Mutating a nanobody against a Dyadobacter ester cyclase

Target, the ester cyclase (possibly one domain of it): MENLNQQCAVGFIEDIWNMGRFEKLSNYLHADFRDHSLPKFCQNRFGLILYLKAVKKELRHHTSIEELTCEGELVVIRFSLLSSRRDSQQDEKSVVRGYRYLRMRENKIIDHWEMIQSIKPCAPSDASLALAS

Starting binder, a nanobody of 115 residues: EVQLVESGGGLVQTGDSLRLSCAASGSTDFIIVYAWFRQAPGKQRELVARVRFDGTTTYADFAKVRFTISRDTAKQTVYLQMSSLRPEDTAVYYCAVYRLLLTYWGQGTQVTVSS

Structure prediction before any mutation:
Amino acid sequence: MENLNQQCAVGFIEDIWNMGRFEKLSNYLHADFRDHSLPKFCQNRFGLILYLKAVKKELRHHTSIEELTCEGELVVIRFSLLSSRRDSQQDEKSVVRGYRYLRMRENKIIDHWEMIQSIKPCAPSDASLALAS
Amino acid sequence: EVQLVESGGGLVQTGDSLRLSCAASGSTDFIIVYAWFRQAPGKQRELVARVRFDGTTTYADFAKVRFTISRDTAKQTVYLQMSSLRPEDTAVYYCAVYRLLLTYWGQGTQVTVSS
């Protein structure tokens, strides 16, 4: 049997997170979807759109799927996310690594948790570098 | 964009307590994580503690017993209460926030623990 949950999870990352094709959101998210890793005012499907629009206004970003595990109704994605500021004259990059836990229902995502493994700065403070030298 | 202002560092003696503060200003909506990091001379910057918007905390092993992270959501301020300080705790302490997929850093505050 084809793994429709895996296909949905990949499509969510690519179409919604990476491409911003929010008109496709209902292809991936259950009507009762909740993102447990966001503040309460932006946890449902509409709130996720508001969050991602705010992100895309400030950043260029791309999520790479490093590993994906699918067991029953749980999909776990190990990811890296590269981002840079849109309003910056310089190419300052940030890398976030972590996991997305997705609970599936009817081959759609009904719950999402994000676990941040590491947050790497683009550049340290000049004052801190001066003290270290 | 978020600006972070740290305070509370200084010179103290072994066994003393010290409370670091970090006030966040600017666009503070969507802050997911507040954190403290430290960097001793010649060492890599390391996590001390972090707290999520929902109150969930995580501590480095060296900090679990002696340090407490907390926040005041009304003031958009995060604290690091440090107790039973040791010379090994000497470092520059940095405030950090994770907001909208970016990490923002403060300038750091020096903590020096003398014997």
């Amino acid at each position: 049997m084809e793994n429709l949950n895996q296909q949905c999870a990949v499509g969510f990352i690519e179409d919604i997170w990476n491409m911003g094709r929010f008109e496709k959101l209902s292809n991936y998210l259950h009507a009762d979807f909740r993102d447990h890793s966001l503040p309460k005012f932006c946890q449902n499907r509409f709130g996720l759109i508001l969050y991602l629009k705010a992100v895309k206004k400030e950043l260029r970003h791309h999520t790479s799927i490093e590993e994906l595990t699918c067991e029953g109704e749980l999909v776990v994605i190990r990811f890296s996310l590269l981002s840079s500021r849109r309003d910056s004259q310089q190419d300052e990059k940030s890398v976030v690594r972590g996991y997305r836990y997705l609970r599936m229902r009817e081959n759609k995502i009904i719950d999402h948790w994000e676990m941040i493994q590491s947050i790497k700065p683009c550049a340290p403070s000049d004052a801190s570098l001066a003290l270290a030298s | 964009e978020v600006q972070l202002v740290e305070s509370g560092g200084g010179l103290v003696q072994t066994g003393d307590s010290l409370r670091l503060s970090c006030a966040a200003s600017g666009s503070t909506d969507f802050i997911i994580v507040y954190a403290w990091f430290r960097q001793a001379p010649g060492k890599q910057r390391e996590l001390v503690a972090r707290v999520r918007f929902d109150g969930t905390t995580t501590y480095a092993d060296f900090a679990k017993v002696r340090f407490t992270i907390s926040r005041d959501t009304a003031k958009q301020t995060v604290y690091l209460q440090m107790s039973s300080l040791r010379p090994e705790d000497t470092a520059v302490y940095y405030c950090a926030v994770y907001r909208l997929l970016l990490t923002y850093w403060g300038q750091g505050t020096q903590v020096t623990v003398s014997s």

The site includes a target helix bearing Y51, A54, V55 and E58, a loop around L38 and P39, and strands carrying L59, L81, R85, V96 and E114 to I116. The binder meets it mainly through CDR3, helped by CDR1 and CDR2. Numbering is sequential along each chain, not by an antibody scheme.

All structures and outcomes here are computed, and none has been confirmed by experiment. Each candidate is made from, and compared with, the incumbent, the best design so far.

1. Does L100Y compromise binding relative to the starting design? Prediction: yes, severely. L100, in CDR3, lies against target Y51, A54 and V55, and with tyrosine there the complex cannot be modelled reliably. This largely nonpolar helix face probably suits leucine's shape better than a long, rigid ring. The starting design remains the incumbent.

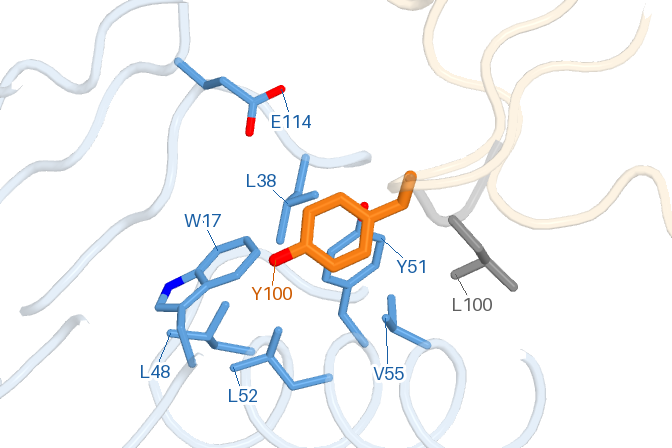
L100Y overlaid on the starting pose near target Y51, L52 and V55, with the old side chain gray, the new one orange and target residues blue. Dashes in these pictures mark polar contacts in a single prediction; the text goes by what most predictions agree on, which may be fewer bonds.

2. Does F30Y/Y98H/L100D hurt binding? Prediction: yes, badly. In the incumbent, CDR1's F30 touches target F41, C42, Y51 and A54, while CDR3's Y98 touches target V96, I116 and I119. The candidate has no dependable pose. Burying aspartate in leucine's place is plausibly costly, but all three mutations add polarity and the blame cannot be divided. None is kept.

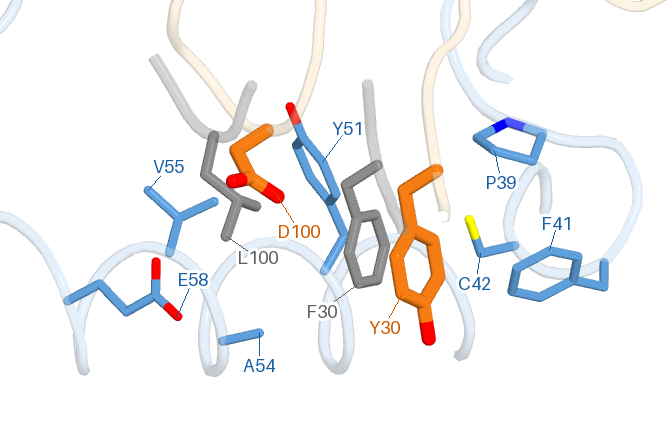
L100D and F30Y with target F41, C42, Y51, A54 and V55.

3. Does the L100E/T103I variant bind better or worse than the incumbent? Prediction: far worse. No trustworthy arrangement emerges to replace L100's helix contacts or those of CDR3's T103 with target I119. Glutamate would put a negative charge on a greasy patch near target E58, a likely liability, though T103I is not tested separately. The incumbent stands.

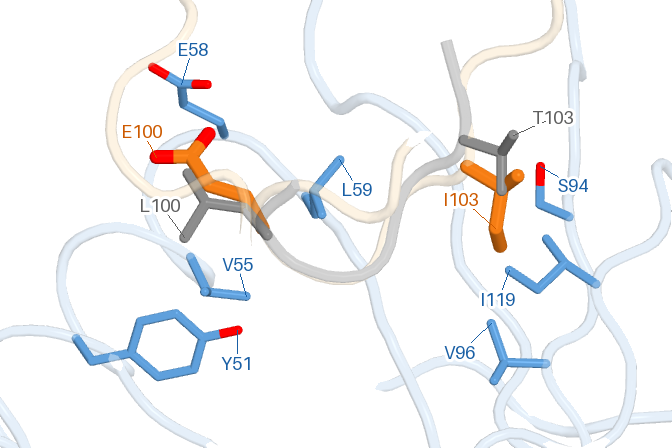
L100E and T103I with target Y51, V55, E58 and I119.

4. Does I32L lose or gain affinity? Prediction: it gains. In CDR1, I32 touches target L38 and P39, whereas leucine keeps only P39, and binder Y98 also loses target I116. These contacts do not explain the gain, although moving the side chain's branch away from the backbone may ease the fit. I32L is carried forward.

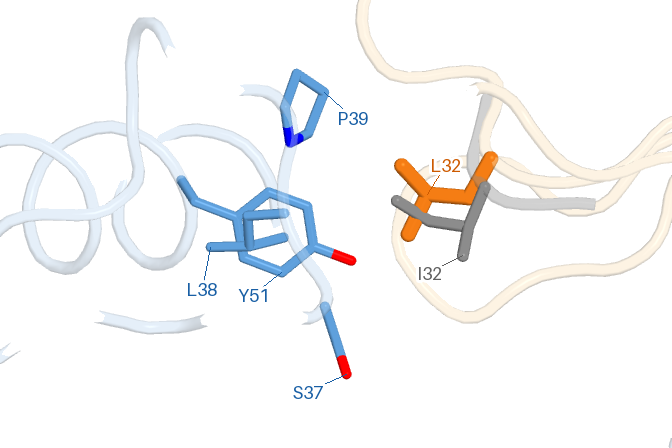
I32L beside target S37, L38, P39 and Y51.

5. Does L102V/T103F make this a better binder? Prediction: yes, it does. In CDR3, the shorter V102 keeps target L59 but gives up R85. T103 only grazes target I119, while F103 rests against I116. The pose shifts: binder Y98 regains target I116 and hydrogen-bonds to E114, and binder F30 leaves target C42. Better coverage of the hydrophobic I116 may account for the gain, but neither mutation is isolated. Both join the incumbent.

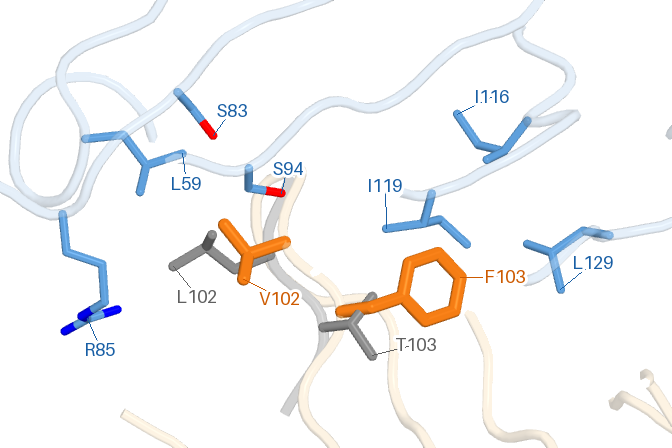
L102V and T103F with target L59, R85, I116 and I119.

6. Does F53M/L100H/F103Y tend to improve or spoil binding? Prediction: it spoils it, by a wide margin. In CDR2, F53 covers target S37, L38 and P39, but methionine reaches only P39. H100 keeps the helix contacts and adds a hydrogen bond to target E58, while Y103 trades target I116 for I119. In the shifted pose, binder F30 exchanges target F41 for P39 and C42. The new bond may not repay burying a polar ring, though any of the mutations could contribute. All are discarded.

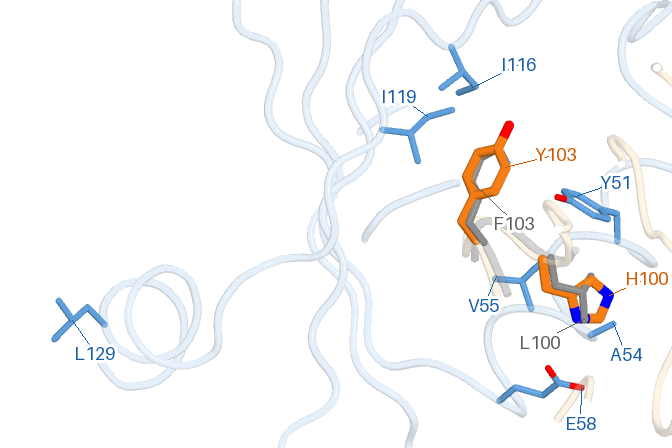
L100H and F103Y with target Y51, V55, E58, I116 and I119.

7. Does F53T/T57I/L101A compromise binding relative to the incumbent? Prediction: no, it is an improvement. T53 retains only target P39, and CDR2 position 57 has no lasting contact before or after. In CDR3, L101 touches target W17, V55 and L81; alanine keeps L81 and hydrogen-bonds through its backbone to target Y51. The pose moves, bringing binder L32, Y98 and W105 against target Y51, V96 and I119, respectively. Smaller side chains may let the binder settle differently, but the credit belongs to the set, which is carried forward.

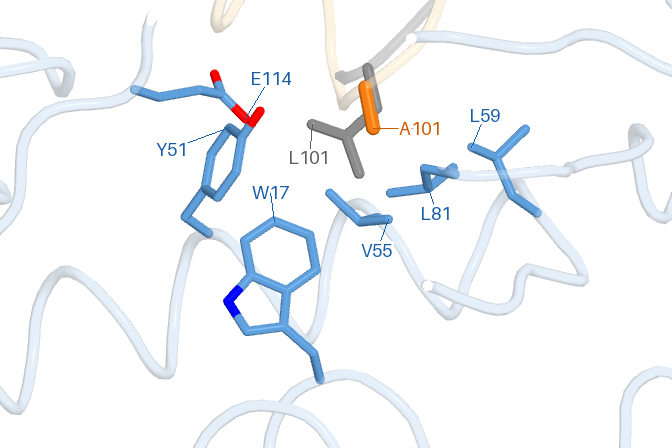
L101A among target W17, Y51, V55 and L81.

8. Does R99T/L100I hurt binding? Prediction: yes, greatly. CDR3's R99 forms a salt bridge with target E58, and L100 now touches E58 as well as Y51, A54 and V55. The candidate cannot be placed with confidence. Threonine cannot supply the charge, and isoleucine branches closer to the backbone than leucine, so either could be responsible. The incumbent is unchanged.

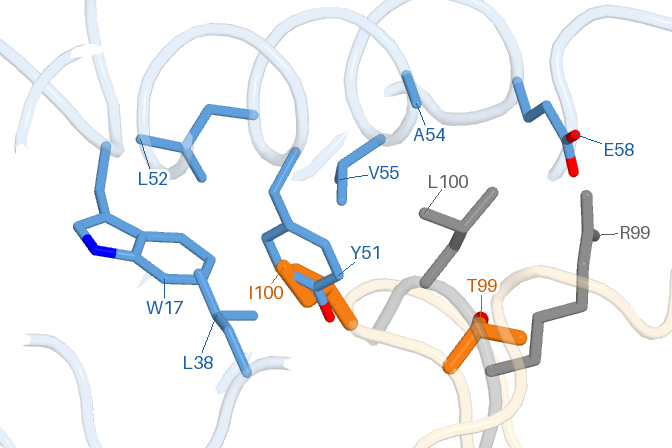
L100I and R99T overlaid on the incumbent's pose, near target Y51, A54, V55 and E58.

9. Would Y98L/L100M bind better or worse than the incumbent? Prediction: much worse. Y98 lies against target V96, E114 and I116 and hydrogen-bonds to E114, which leucine's side chain cannot do. Methionine is nonpolar but lacks the forked shape that L100 presents to the helix. With no reliable pose, both explanations remain inferences. Neither mutation is kept.

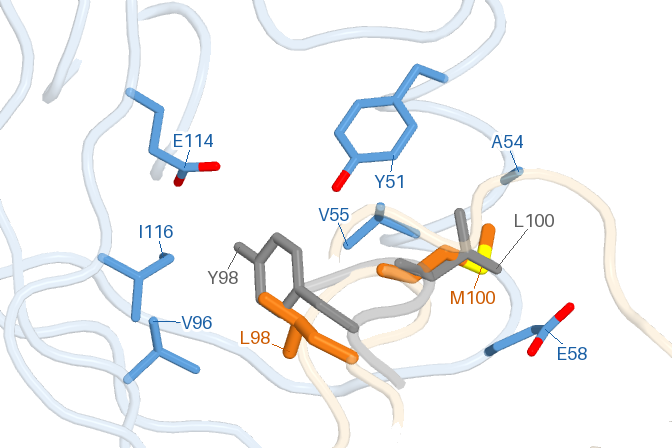
L100M and Y98L with target Y51, V55, V96, E114 and I116.

10. Does R52M lose or gain affinity? Prediction: neither, to any clear degree. CDR2's R52 touches target M115 and hydrogen-bonds to the backbone of E114. Methionine preserves the M115 contact without that bond, while binder R50 picks up a bond to the backbone of target I116, perhaps in compensation. The incumbent keeps R52.

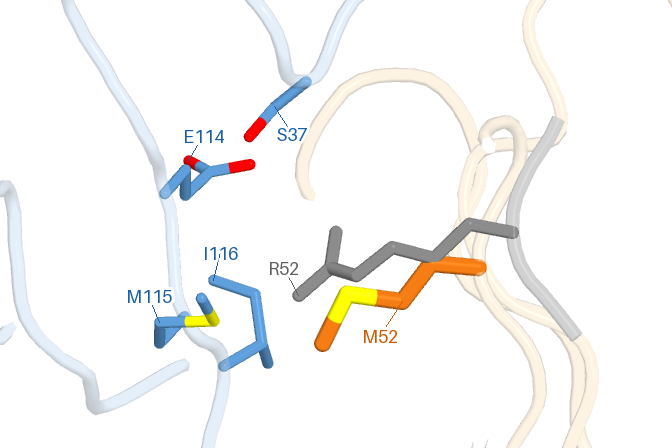
R52M beside target E114, M115 and I116.

11. Does R50F/R52M make this a better binder? Prediction: no, a far worse one. In the incumbent, CDR2's R50 only brushes target M115, and R52 bonds to the target backbone at E114. The candidate has no credible pose. Since R52M alone is tolerated, the fault lies with R50F or the pairing. Perhaps this strand needs at least one arginine nearby to donate hydrogen bonds. Both arginines stay.

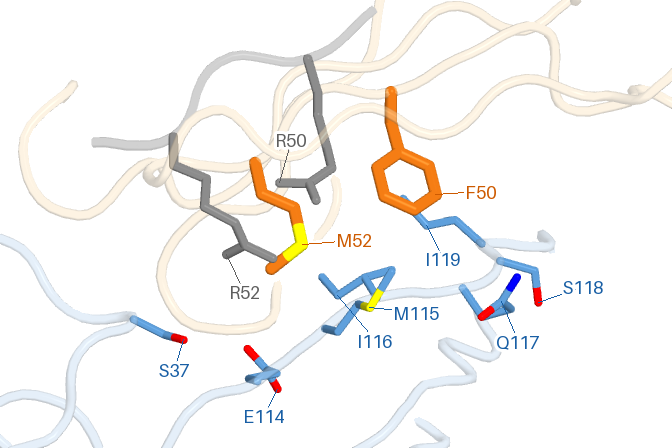
R50F and R52M with target E114, M115, I116 and Q117.

12. Does V33I/T58D tend to improve or spoil binding? Prediction: it improves it. CDR1's V33 makes no steady contact, but isoleucine, one carbon larger, reaches target I116. CDR2 position 58 stays clear of the target either way. Binder R50 gains the backbone bond to target I116, and binder E1 loses some packing against target R85. The added nonpolar contact is a plausible cause, though an indirect effect of T58D cannot be excluded. Both enter the incumbent.

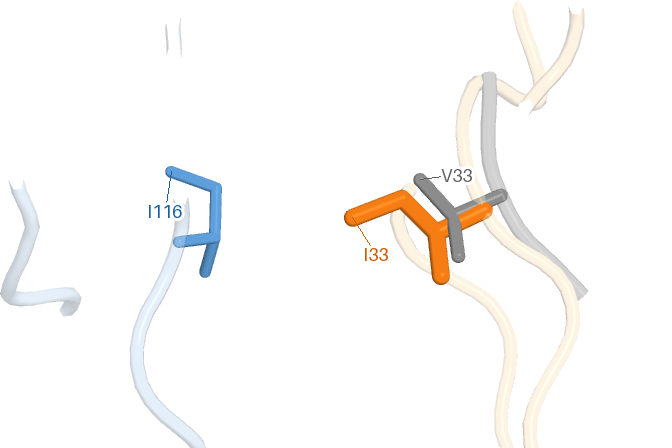
V33I next to target I116.

13. Does R50W/T53V compromise binding relative to the incumbent? Prediction: no, it roughly matches it. Tryptophan replaces R50's backbone hydrogen bond with packing against the same target residue, I116. V53 rests on target P39, where T53 only skims S37 to P39, and binder W105 loses target P121. Gains and losses may cancel. With R52 present, position 50 appears able to take an aromatic ring. The incumbent is retained.

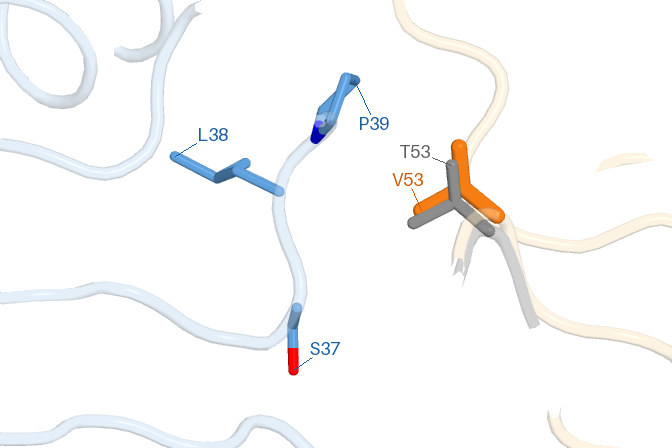
T53V beside target S37, L38 and P39.

14. Does L32V hurt binding? Prediction: yes, it does. L32 now spans target L38, P39 and Y51, while valine reaches only P39, and binder W105 again loses target P121. Valine is probably too short to bridge loop and helix, and it branches near the backbone, like the original isoleucine. L32 stays.

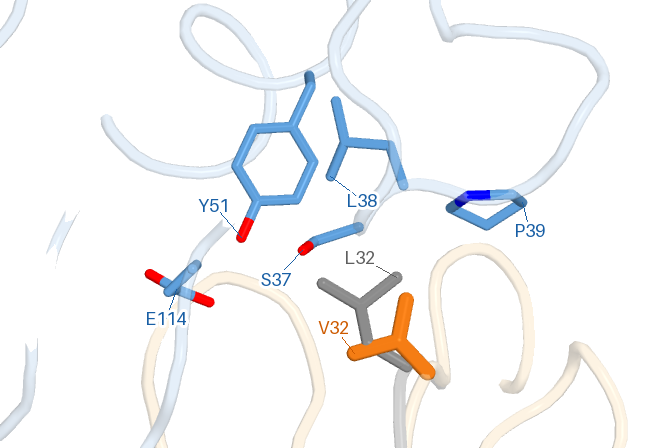
L32V with target L38, P39 and Y51.

15. Does the T53I/F103L variant bind better or worse than the incumbent? Prediction: worse. I53 makes firmer contact with target P39 than threonine does, but L103 gives up phenylalanine's hold on target I116 and scarcely reaches V96 and I119. Binder W105 loses target P121, and binder E1 is no longer close to the like-charged target D87. Losing the ring on I116 is a likely cause, though it is not isolated. Neither mutation is adopted.

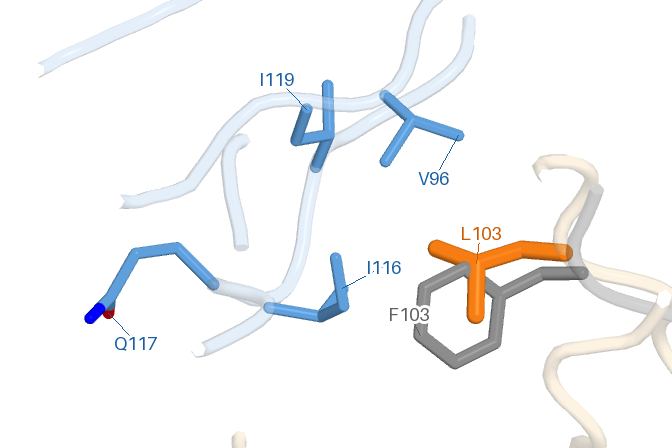
F103L with target V96, I116 and I119.

The best design overall is candidate 12, carrying I32L/V33I/F53T/T57I/T58D/L101A/L102V/T103F. It has a confidently modelled interface and is predicted to bind far better than the start.

Final sequence: EVQLVESGGGLVQTGDSLRLSCAASGSTDFILIYAWFRQAPGKQRELVARVRTDGTIDYADFAKVRFTISRDTAKQTVYLQMSSLRPEDTAVYYCAVYRLAVFYWGQGTQVTVSS

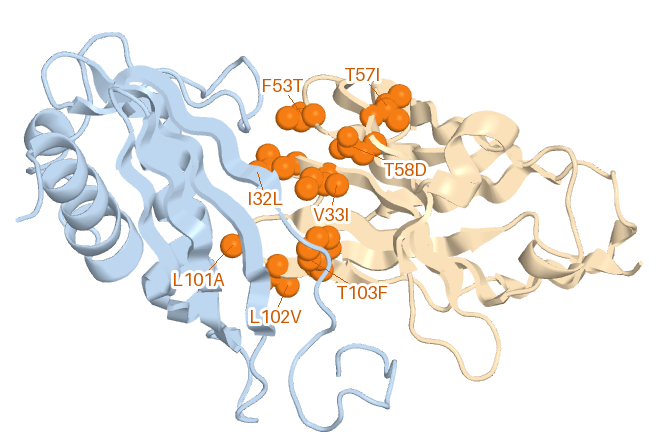
The whole final complex, with the target pale blue, the binder pale orange and side chains that differ from the start as orange spheres.

Against the target's helix, the predictions favor leucine at binder position 100, flanked by an aromatic F30 and by R99 paired with target E58. Every candidate replacing L100 fares far worse, although only L100Y is tested alone. At position 32, leucine is preferred to isoleucine or valine beside target L38, P39 and Y51.

On the strands, the predictions favor surrounding target I116 with nonpolar surface from binder I33, Y98 and F103. The smaller A101 and V102 suffice against target L81 and L59, and a small T53 suffices by the target's loop, though all of these arrive with other mutations. Binder positions 50 and 52 each tolerate losing arginine in some setting, and 57 and 58 make no lasting contact. The changes to avoid, on these predictions, are replacing L100, shortening L32 and removing both CDR2 arginines together, with caution also warranted over giving up Y98, R99 or F103.